# Fitting a helical minibinder to an anti-sigma factor antagonist

An arginine in a short loop, flanked by helical threonine and leucine residues, marks one surface of an anti-sigma factor antagonist from Chloroflexota. This protein is the target for a 68-residue minibinder. Every structure and every effect on binding described here is computed rather than measured.

Target sequence: MKLISERKGAVLVISFAEEGGLEASNVMDFRESVMELLKEGDKVVLDLGRVNFVDSSGLGAIVALGRSLSRGGGELRLASVTPHVRTVFELTRLHRAFEIYDTVEEAVASFGTD

Starting binder: SELEYQKRMLKPYENHPEYPELIRLLIEFNKAMDAGDEAAFDKYLAQFVDLWGKIFDDVMEQRKRELQ

Here is the predicted structure of the unmutated complex.
């Protein structure tokens, strides 16, 4: 799976190169690709704007990423969640486990609130 | 309540044949979450998400055919 990354100050922004789903067939590639980008203690914004579908494996991968970052002293925040994926988060109450922002810019700014 | 909010979000799918099973799974993982039963929560969450994905696909595919 091809990811795009950009560092905006101390924040790593990860997004998807192509529109599609995050699901059982590609979740391992997602995890491997993200692990290659991470540094200990990273504060990460995951841009979900091109993710139109998640299954239980994709949802689990996002949860696992958040847990991994927390253990390392960092944090995961989500941005640009599409309507279908937002509904999954709300129905499963996982929207309470993550800070979710309408835009990447808002999510990045949230880490630097002085 | 959480259940009433969740049901309002699922209203577009209420006429799908598997809607009753979707609501059953919703109630079960809510119960598991409230009870702190992580194994039951994980089980019902996975079943709910996968069933809802199937229902969503069915509804979207049917709407596309009706517009043609």
């Amino acid at each position: 799976m091809k990811l795009i990354s950009e560092r905006k100050g101390a924040v790593l922004v990860i997004s998807f190169a192509e529109e599609g789903g995050l699901e059982a067939s590609n979740v391992m590639d997602f995890r491997e690709s993200v692990m290659e980008l991470l540094k200990e203690g990273d504060k990460v914004v995951l841009d979900l704007g091109r993710v139109n579908f998640v299954d239980s494996s994709g949802l689990g991968a996002i949860v696992a990423l958040g847990r991994s970052l927390s253990r390392g002293g960092g944090e995961l925040r989500l941005a640009s969640v599409t309507p279908h994926v937002r509904t999954v988060f709300e129905l499963t109450r996982l929207h309470r486990a993550f800070e979710i922002y309408d835009t990447v810019e808002e999510a990045v700014a949230s880490f630097g609130t002085d | 309540s959480e259940l009433e909010y969740q049901k309002r979000m699922l209203k577009p799918y209420e006429n799908h044949p598997e809607y009753p099973e979707l609501i059953r799974l919703l109630i079960e993982f809510n119960k598991a979450m409230d009870a702190g039963d992580e194994a039951a929560f994980d089980k019902y969450l996975a079943q709910f998400v996968d069933l809802w994905g199937k229902i969503f696909d069915d509804v979207m595919e049917q709407r596309k055919r009706e517009l043609q």

Each candidate introduces mutations into the parent sequence, meaning the best binder so far, and is compared with it.

## The middle of helix 3

What does F48D, which puts an acid in place of a ring in the binder's helix 3, do to the starting design?

Result: The candidate ranks lower and is dropped. Neither it nor the starting design can be placed reliably on the target, so contacts cannot explain the difference.

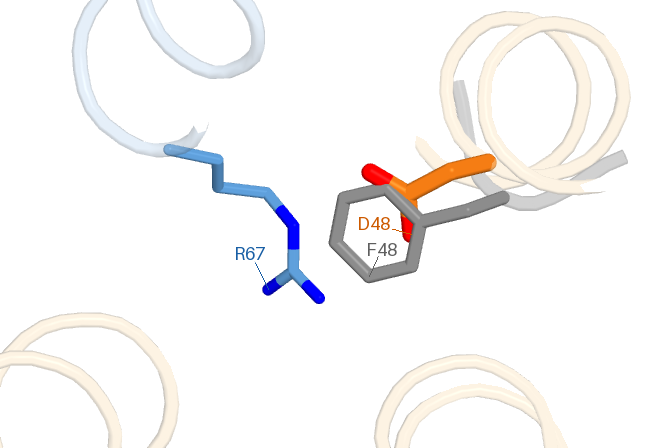
F48D near target Arg67, with the old binder laid onto the new pose, the old side chain gray, the new one orange and the target residue blue. The close-ups each come from a single predicted structure, whose polar contacts are dashed; some don't hold up in repeat predictions, and the text doesn't count them.

What happens when L45V shortens a hydrophobic side chain one turn away?

Result: Predicted affinity rises sharply, and this candidate becomes the parent sequence. The binder now has a well-defined placement, with its Val45 resting against target Thr92. The smaller side chain may let the helix settle where leucine cannot.

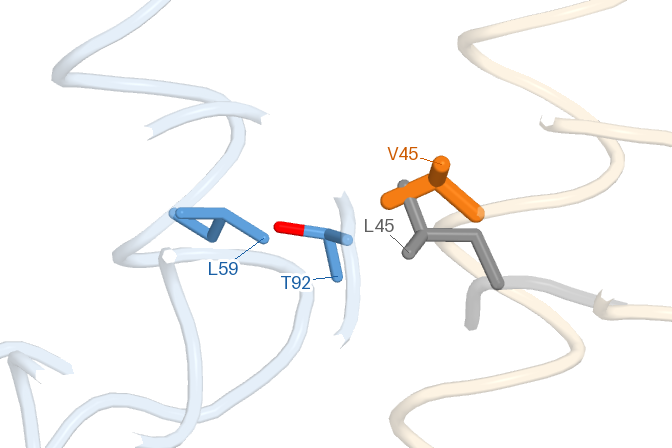
L45V with target Leu59 and Thr92.

## Across the three helices

How does the binder respond when F29W in helix 2 and W52F in helix 3 exchange two aromatic rings?

Result: The ranking hardly moves, and the parent sequence stays. Binder Phe29 lies against target Thr92, and binder Trp52 against target His84, Thr87 and Leu91. The candidate docks differently, with Trp29 on target Arg93 and Leu94 and Phe52 on target Gly60 and Val63. Similar rankings can thus hide different interfaces.

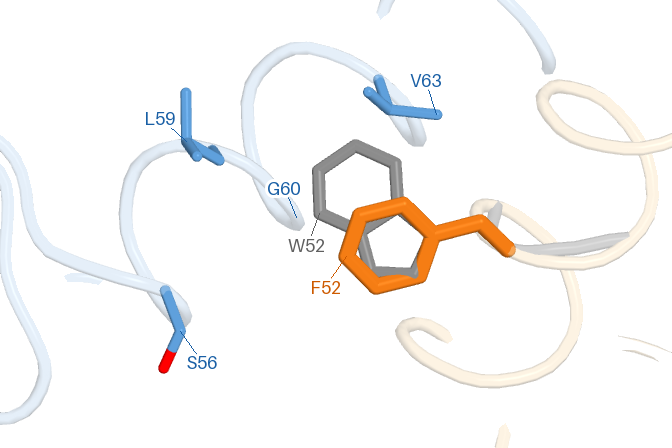
W52F with target Ser56, Leu59, Gly60 and Val63, the old binder laid onto the new pose.

What follows from M9A, which trims a helix 1 side chain to a methyl group?

Result: The mutation is predicted to destabilize the complex greatly and is rejected. Binder Met9 spans target Thr87, Glu90 and Leu91, whereas Ala9, in an altered pose, hydrogen-bonds through its backbone to target Ser56. Methionine's long, flexible chain probably helps hold helix 1 in place.

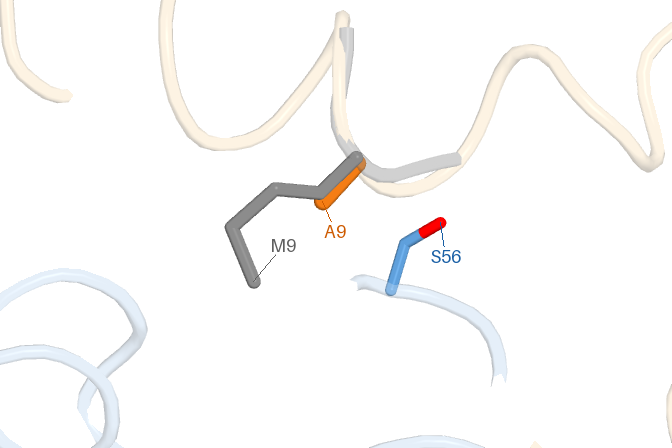
M9A with target Ser56, the old binder laid onto the new pose.

How do E2D in helix 1 and W52N in helix 3 fare together?

Result: The pair ranks far lower. Binder Glu2 forms a salt bridge with target Arg96, and Asp2 pairs with target Arg93 as well. Asn52, however, only grazes target Leu91, giving up the tryptophan's broad contact. Lost packing is the likelier cause, though neither mutation is tested alone.

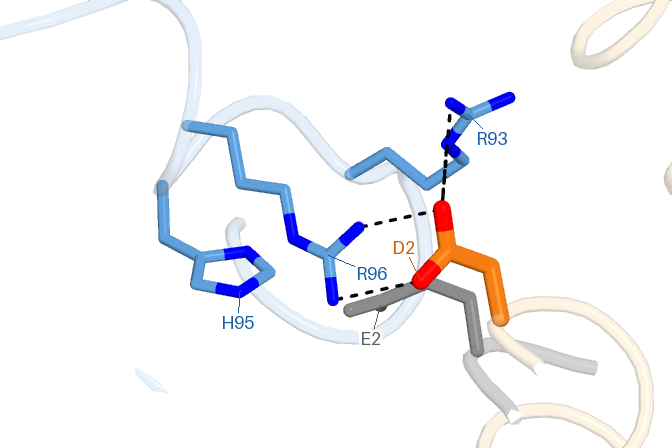
E2D with target Arg93, His95 and Arg96.

What if helix 3 takes both V45A and D50E?

Result: Predicted affinity falls. The binder shifts, and Ala45 has no lasting contact to replace valine's with target Thr92. Binder position 50 trades a hydrogen bond to target Ser56 for salt bridges with target Arg67 and Arg71, which apparently do not make up for the losses.

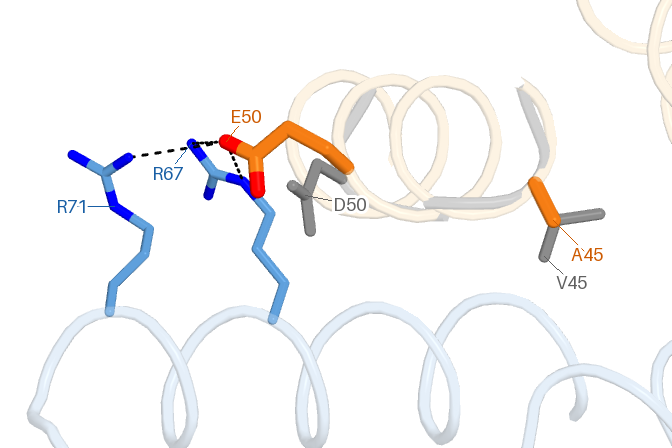
D50E and V45A with target Arg67 and Arg71, the old binder laid onto the new pose.

And how does E2D perform alongside F48N?

Result: This combination is expected to hurt badly. In the parent sequence, Glu2 pairs with target Arg96 and Phe48 covers target Leu91 and Thr92, but the candidate has no reliable placement. A small amide is plausibly a poor substitute for a ring on this patch, although the two effects cannot be separated.

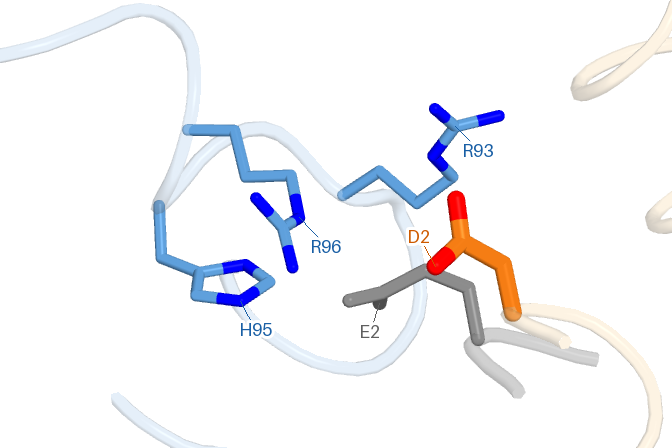
E2D with target Arg93, His95 and Arg96, the candidate laid onto the earlier pose.

## Along helix 3 and its neighbors

What does A46V achieve by adding two methyl groups to helix 3?

Result: The candidate ranks far below the parent sequence. Binder Ala46 only brushes target Ser56, while Val46 presses against it. Crowding a small polar residue may be costly, as may valine's weaker helix preference, but the contacts do not settle the cause.

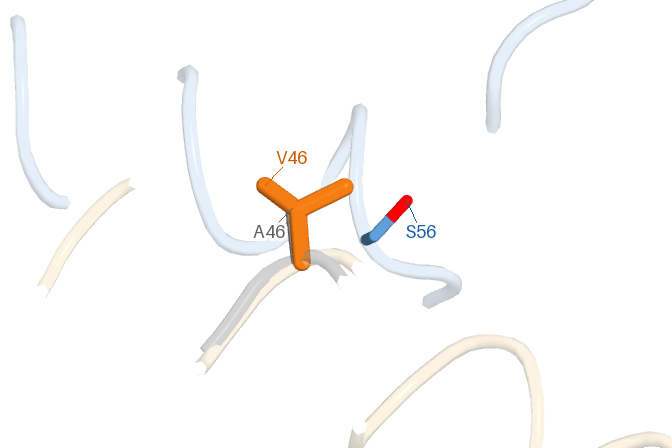
A46V with target Ser56.

What comes of combining Q6Y in helix 1 with V49L in helix 3?

Result: Predicted affinity is essentially unchanged, and neither mutation is kept. Binder Gln6 hydrogen-bonds to the backbone of target Leu91 and touches target Arg93; in a new pose, Tyr6 bonds to the backbone of target Thr92. Binder position 49 moves from target Asp55 and Ser56 to Val63. One set of contacts seems to substitute for the other.

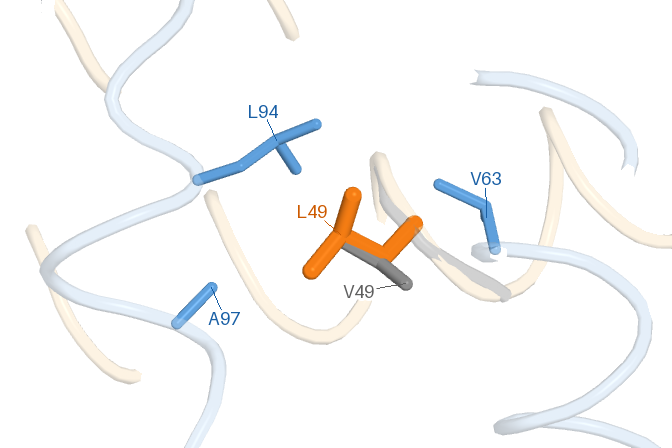
V49L with target Val63, Leu94 and Ala97, the old binder laid onto the new pose.

Farther along helix 3, how does F56K, replacing a ring with a positive charge, compare?

Result: It ranks higher and joins the parent sequence. Binder Phe56 makes no persistent target contact, and Lys56 only skims target His84. So light a touch explains little; lysine may simply suit a position at the edge of the interface better than a greasy ring does.

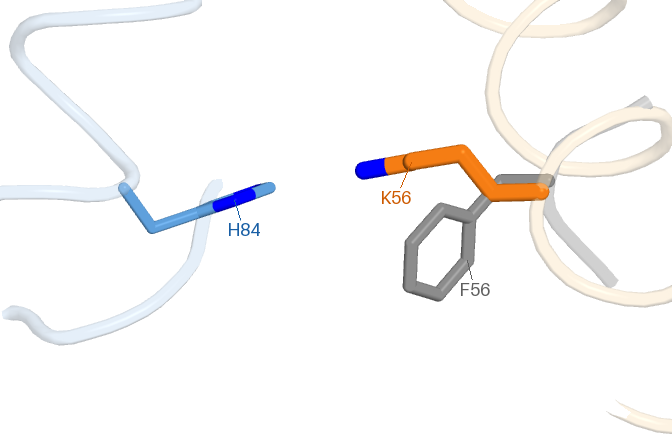
F56K with target His84.

What is the effect of removing a helix 3 side chain with D50G?

Result: The mutation is predicted to destabilize the complex. The hydrogen bond from binder Asp50 to target Ser56 disappears, and binder Trp52 loses touch with target His84. Both the missing bond and glycine's flexibility could loosen this stretch.

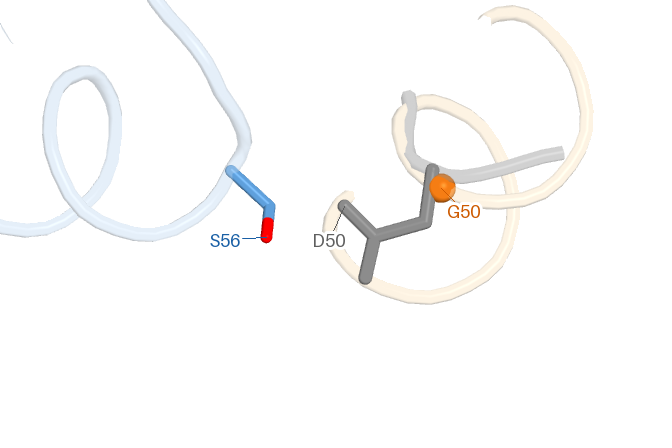
D50G with target Ser56.

How do two ring replacements in helix 3, F41W and F48H, turn out?

Result: Predicted affinity falls steeply. Binder Trp41 keeps phenylalanine's contact with target Leu94 and adds target Val63, while binder Glu2 gains a salt bridge to target Arg93. Yet His48 scarcely reaches target Leu91, which Phe48 covers. This suggests that position 48 needs a hydrophobic ring, though Trp41 may share the blame.

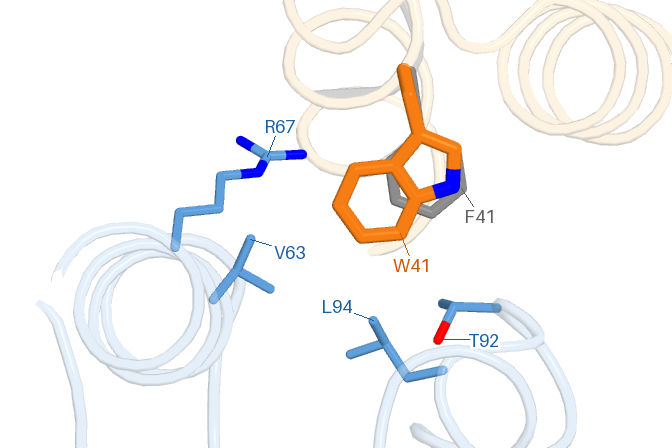
F41W with target Val63, Arg67, Thr92 and Leu94.

What if two polar residues become nonpolar, through N30A in helix 2 and E38I in helix 3?

Result: The candidate ranks lower. Binder position 30 makes only glancing contact with target Arg93 either way, but Ile38 cannot keep glutamate's salt bridge to target Arg67. Binder Asp34 also loses its bridge to target Arg93. These lost charge pairs probably outweigh the contacts that binder Gln6 gains with target Leu91 and Arg93.

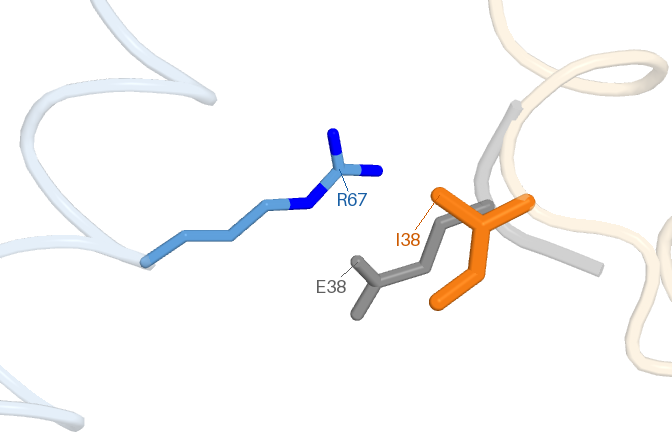
E38I with target Arg67.

## Around target Leu91, Thr92 and Arg93

Where does L10Q, which brings an amide into helix 1, leave the design?

Result: It ranks far lower. Binder Leu10 nestles against target Leu91, and with Gln10 no dependable pose emerges. The hydrophobic contact between the leucines, and perhaps the binder's own packing, appears to need a nonpolar residue here.

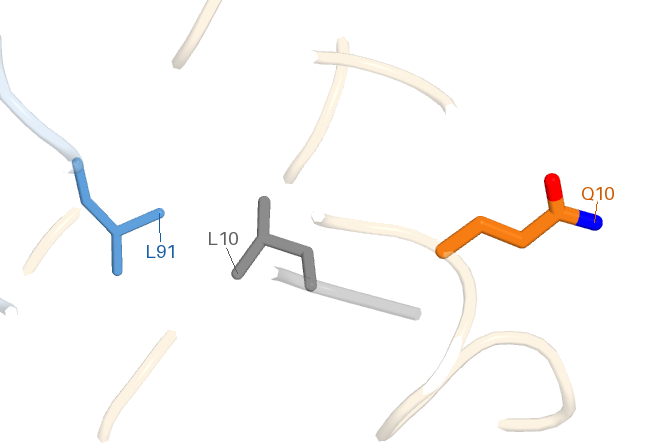
L10Q with target Leu91, the candidate laid onto the earlier pose.

How does the interface take V49H in helix 3?

Result: A large destabilization is predicted. Like valine, His49 contacts target Asp55 and Ser56, and it adds a hydrogen bond to the backbone of target Val54. The backbone of binder Asn30 also gains one to target Arg93. However, binder Phe48 leaves target Leu91, and binder Trp52 leaves target His84 and Thr87. The aromatic packing seems worth more than the new bonds.

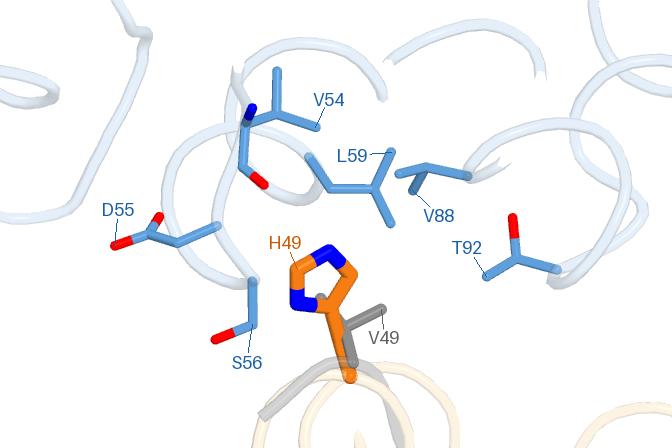
V49H with target Val54, Asp55, Ser56, Leu59, Val88 and Thr92.

What difference does one hydroxyl group make, added to helix 2 by F29Y?

Result: It is expected to hurt considerably. Binder Phe29 contacts target Leu91 and Thr92; Tyr29 stays on Thr92 and hydrogen-bonds to its backbone, but lets go of Leu91. Since the larger tryptophan is tolerated in another pose and with a second mutation, the cost may lie in burying a polar group rather than in size.

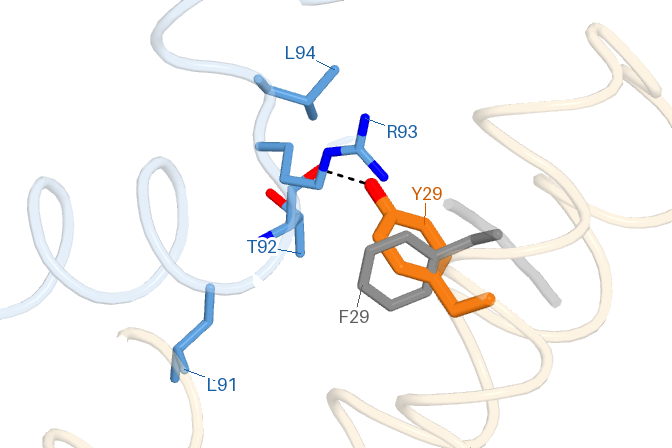
F29Y with target Leu91, Thr92, Arg93 and Leu94.

What about Y5K in helix 1 together with F41Y in helix 3?

Result: Predicted affinity rises, and both mutations enter the parent sequence. Binder Tyr41 preserves the ring's contact with target Leu94 and adds a hydrogen bond to the backbone of target Thr92. Binder Lys5 gives up tyrosine's hydrogen bond to target Glu90 and sits near the like charge of target Arg96. Tyr41 looks the more favorable change, but no candidate isolates it.

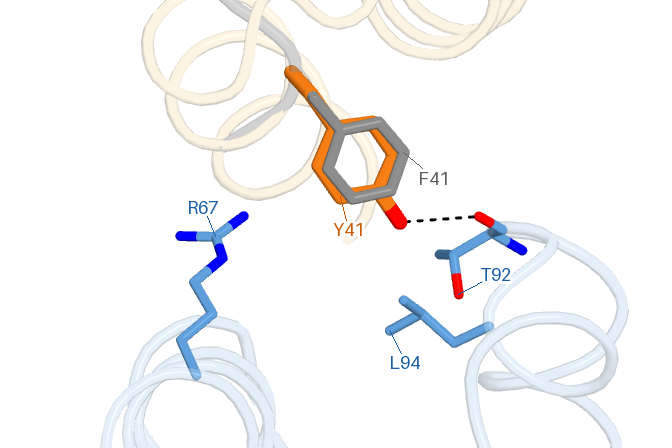
F41Y with target Arg67, Thr92 and Leu94.

What does M33H do by placing a polar ring in helix 2?

Result: The candidate ranks about level and is not adopted. Either side chain leans on target Arg93. Elsewhere, binder Glu2 shifts its packing from target Arg96 to Arg93, binder Gln6 slips off Arg93, and binder Asp50 gains a hydrogen bond to the backbone of target Ser56. These changes seem to balance.

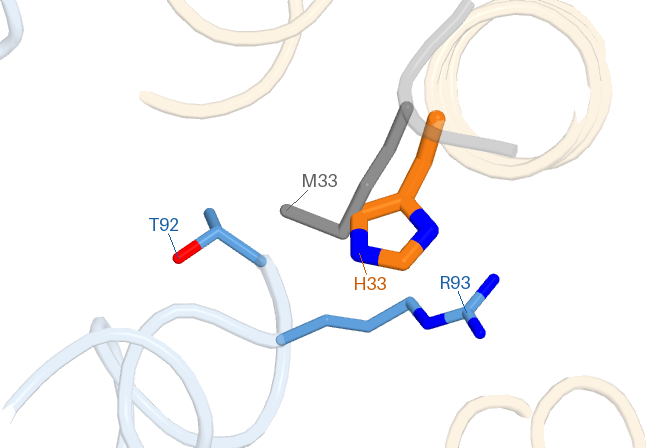
M33H with target Thr92 and Arg93.

How does Q6K, which swaps a helix 1 amide for a charged amine, fare?

Result: Predicted affinity falls a long way, and the parent sequence stands. Lys6 lies along target Glu90 and Leu91 but lacks glutamine's hydrogen bond to the Leu91 backbone and its contact with target Arg93. Binder Met9 also loses target Thr87 and Glu90. A new bond from binder Asp50 to the backbone of target Ser56 apparently cannot compensate.

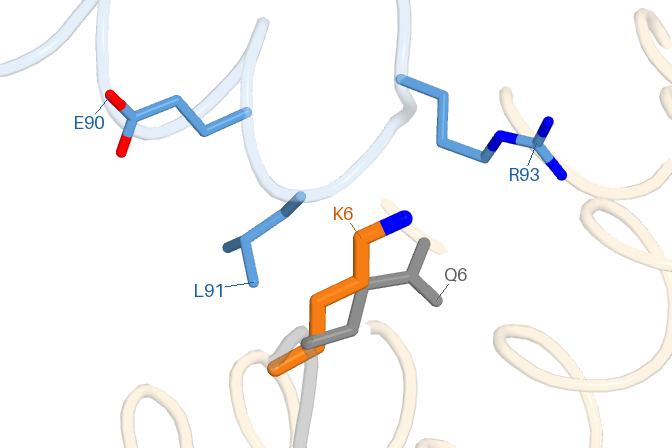
Q6K with target Glu90, Leu91 and Arg93.

## The whole interface

The best design carries Y5K, F41Y, L45V and F56K. It ranks far higher than the start and has a confidently predicted interface.

Final binder: SELEKQKRMLKPYENHPEYPELIRLLIEFNKAMDAGDEAAYDKYVAQFVDLWGKIKDDVMEQRKRELQ

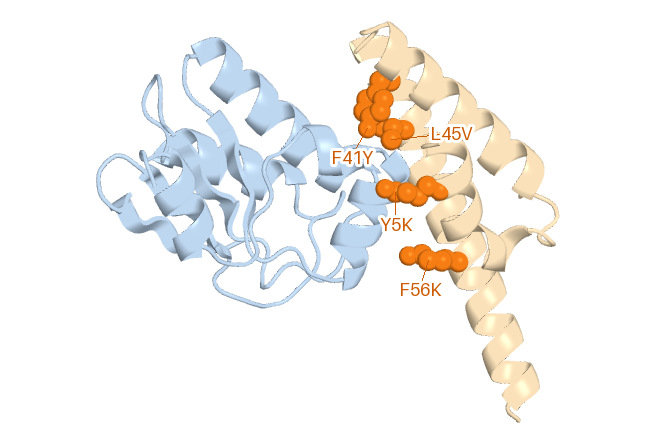
The final complex, with the target pale blue, the binder pale orange and the side chains that differ from the start as orange spheres.

The predictions favor a hydrophobic cradle around target Leu91 and Thr92, built from binder Met9, Leu10, Phe29, Phe48 and Trp52, with a compact valine at position 45. Beside target Ser56, they favor a small alanine at binder position 46 and an aliphatic residue at 49.

Polar contacts surround this core. Binder Gln6 and Tyr41 hydrogen-bond to the target backbone, and binder Asp50 to target Ser56. Binder acids meet the target's arginines: Glu2 with Arg96, Asp34 with Arg93, and Glu38 and Asp42 with Arg67. At the margins, binder position 33 accepts methionine or histidine, and 56 prefers lysine to phenylalanine.

The predictions argue against shrinking binder Met9, putting polar groups in the cradle, removing the acids at 38 and 50, or placing lysine at 6, though some of this evidence comes from paired mutations. They also disfavor a new hydrogen bond that comes at the price of packing against target Leu91.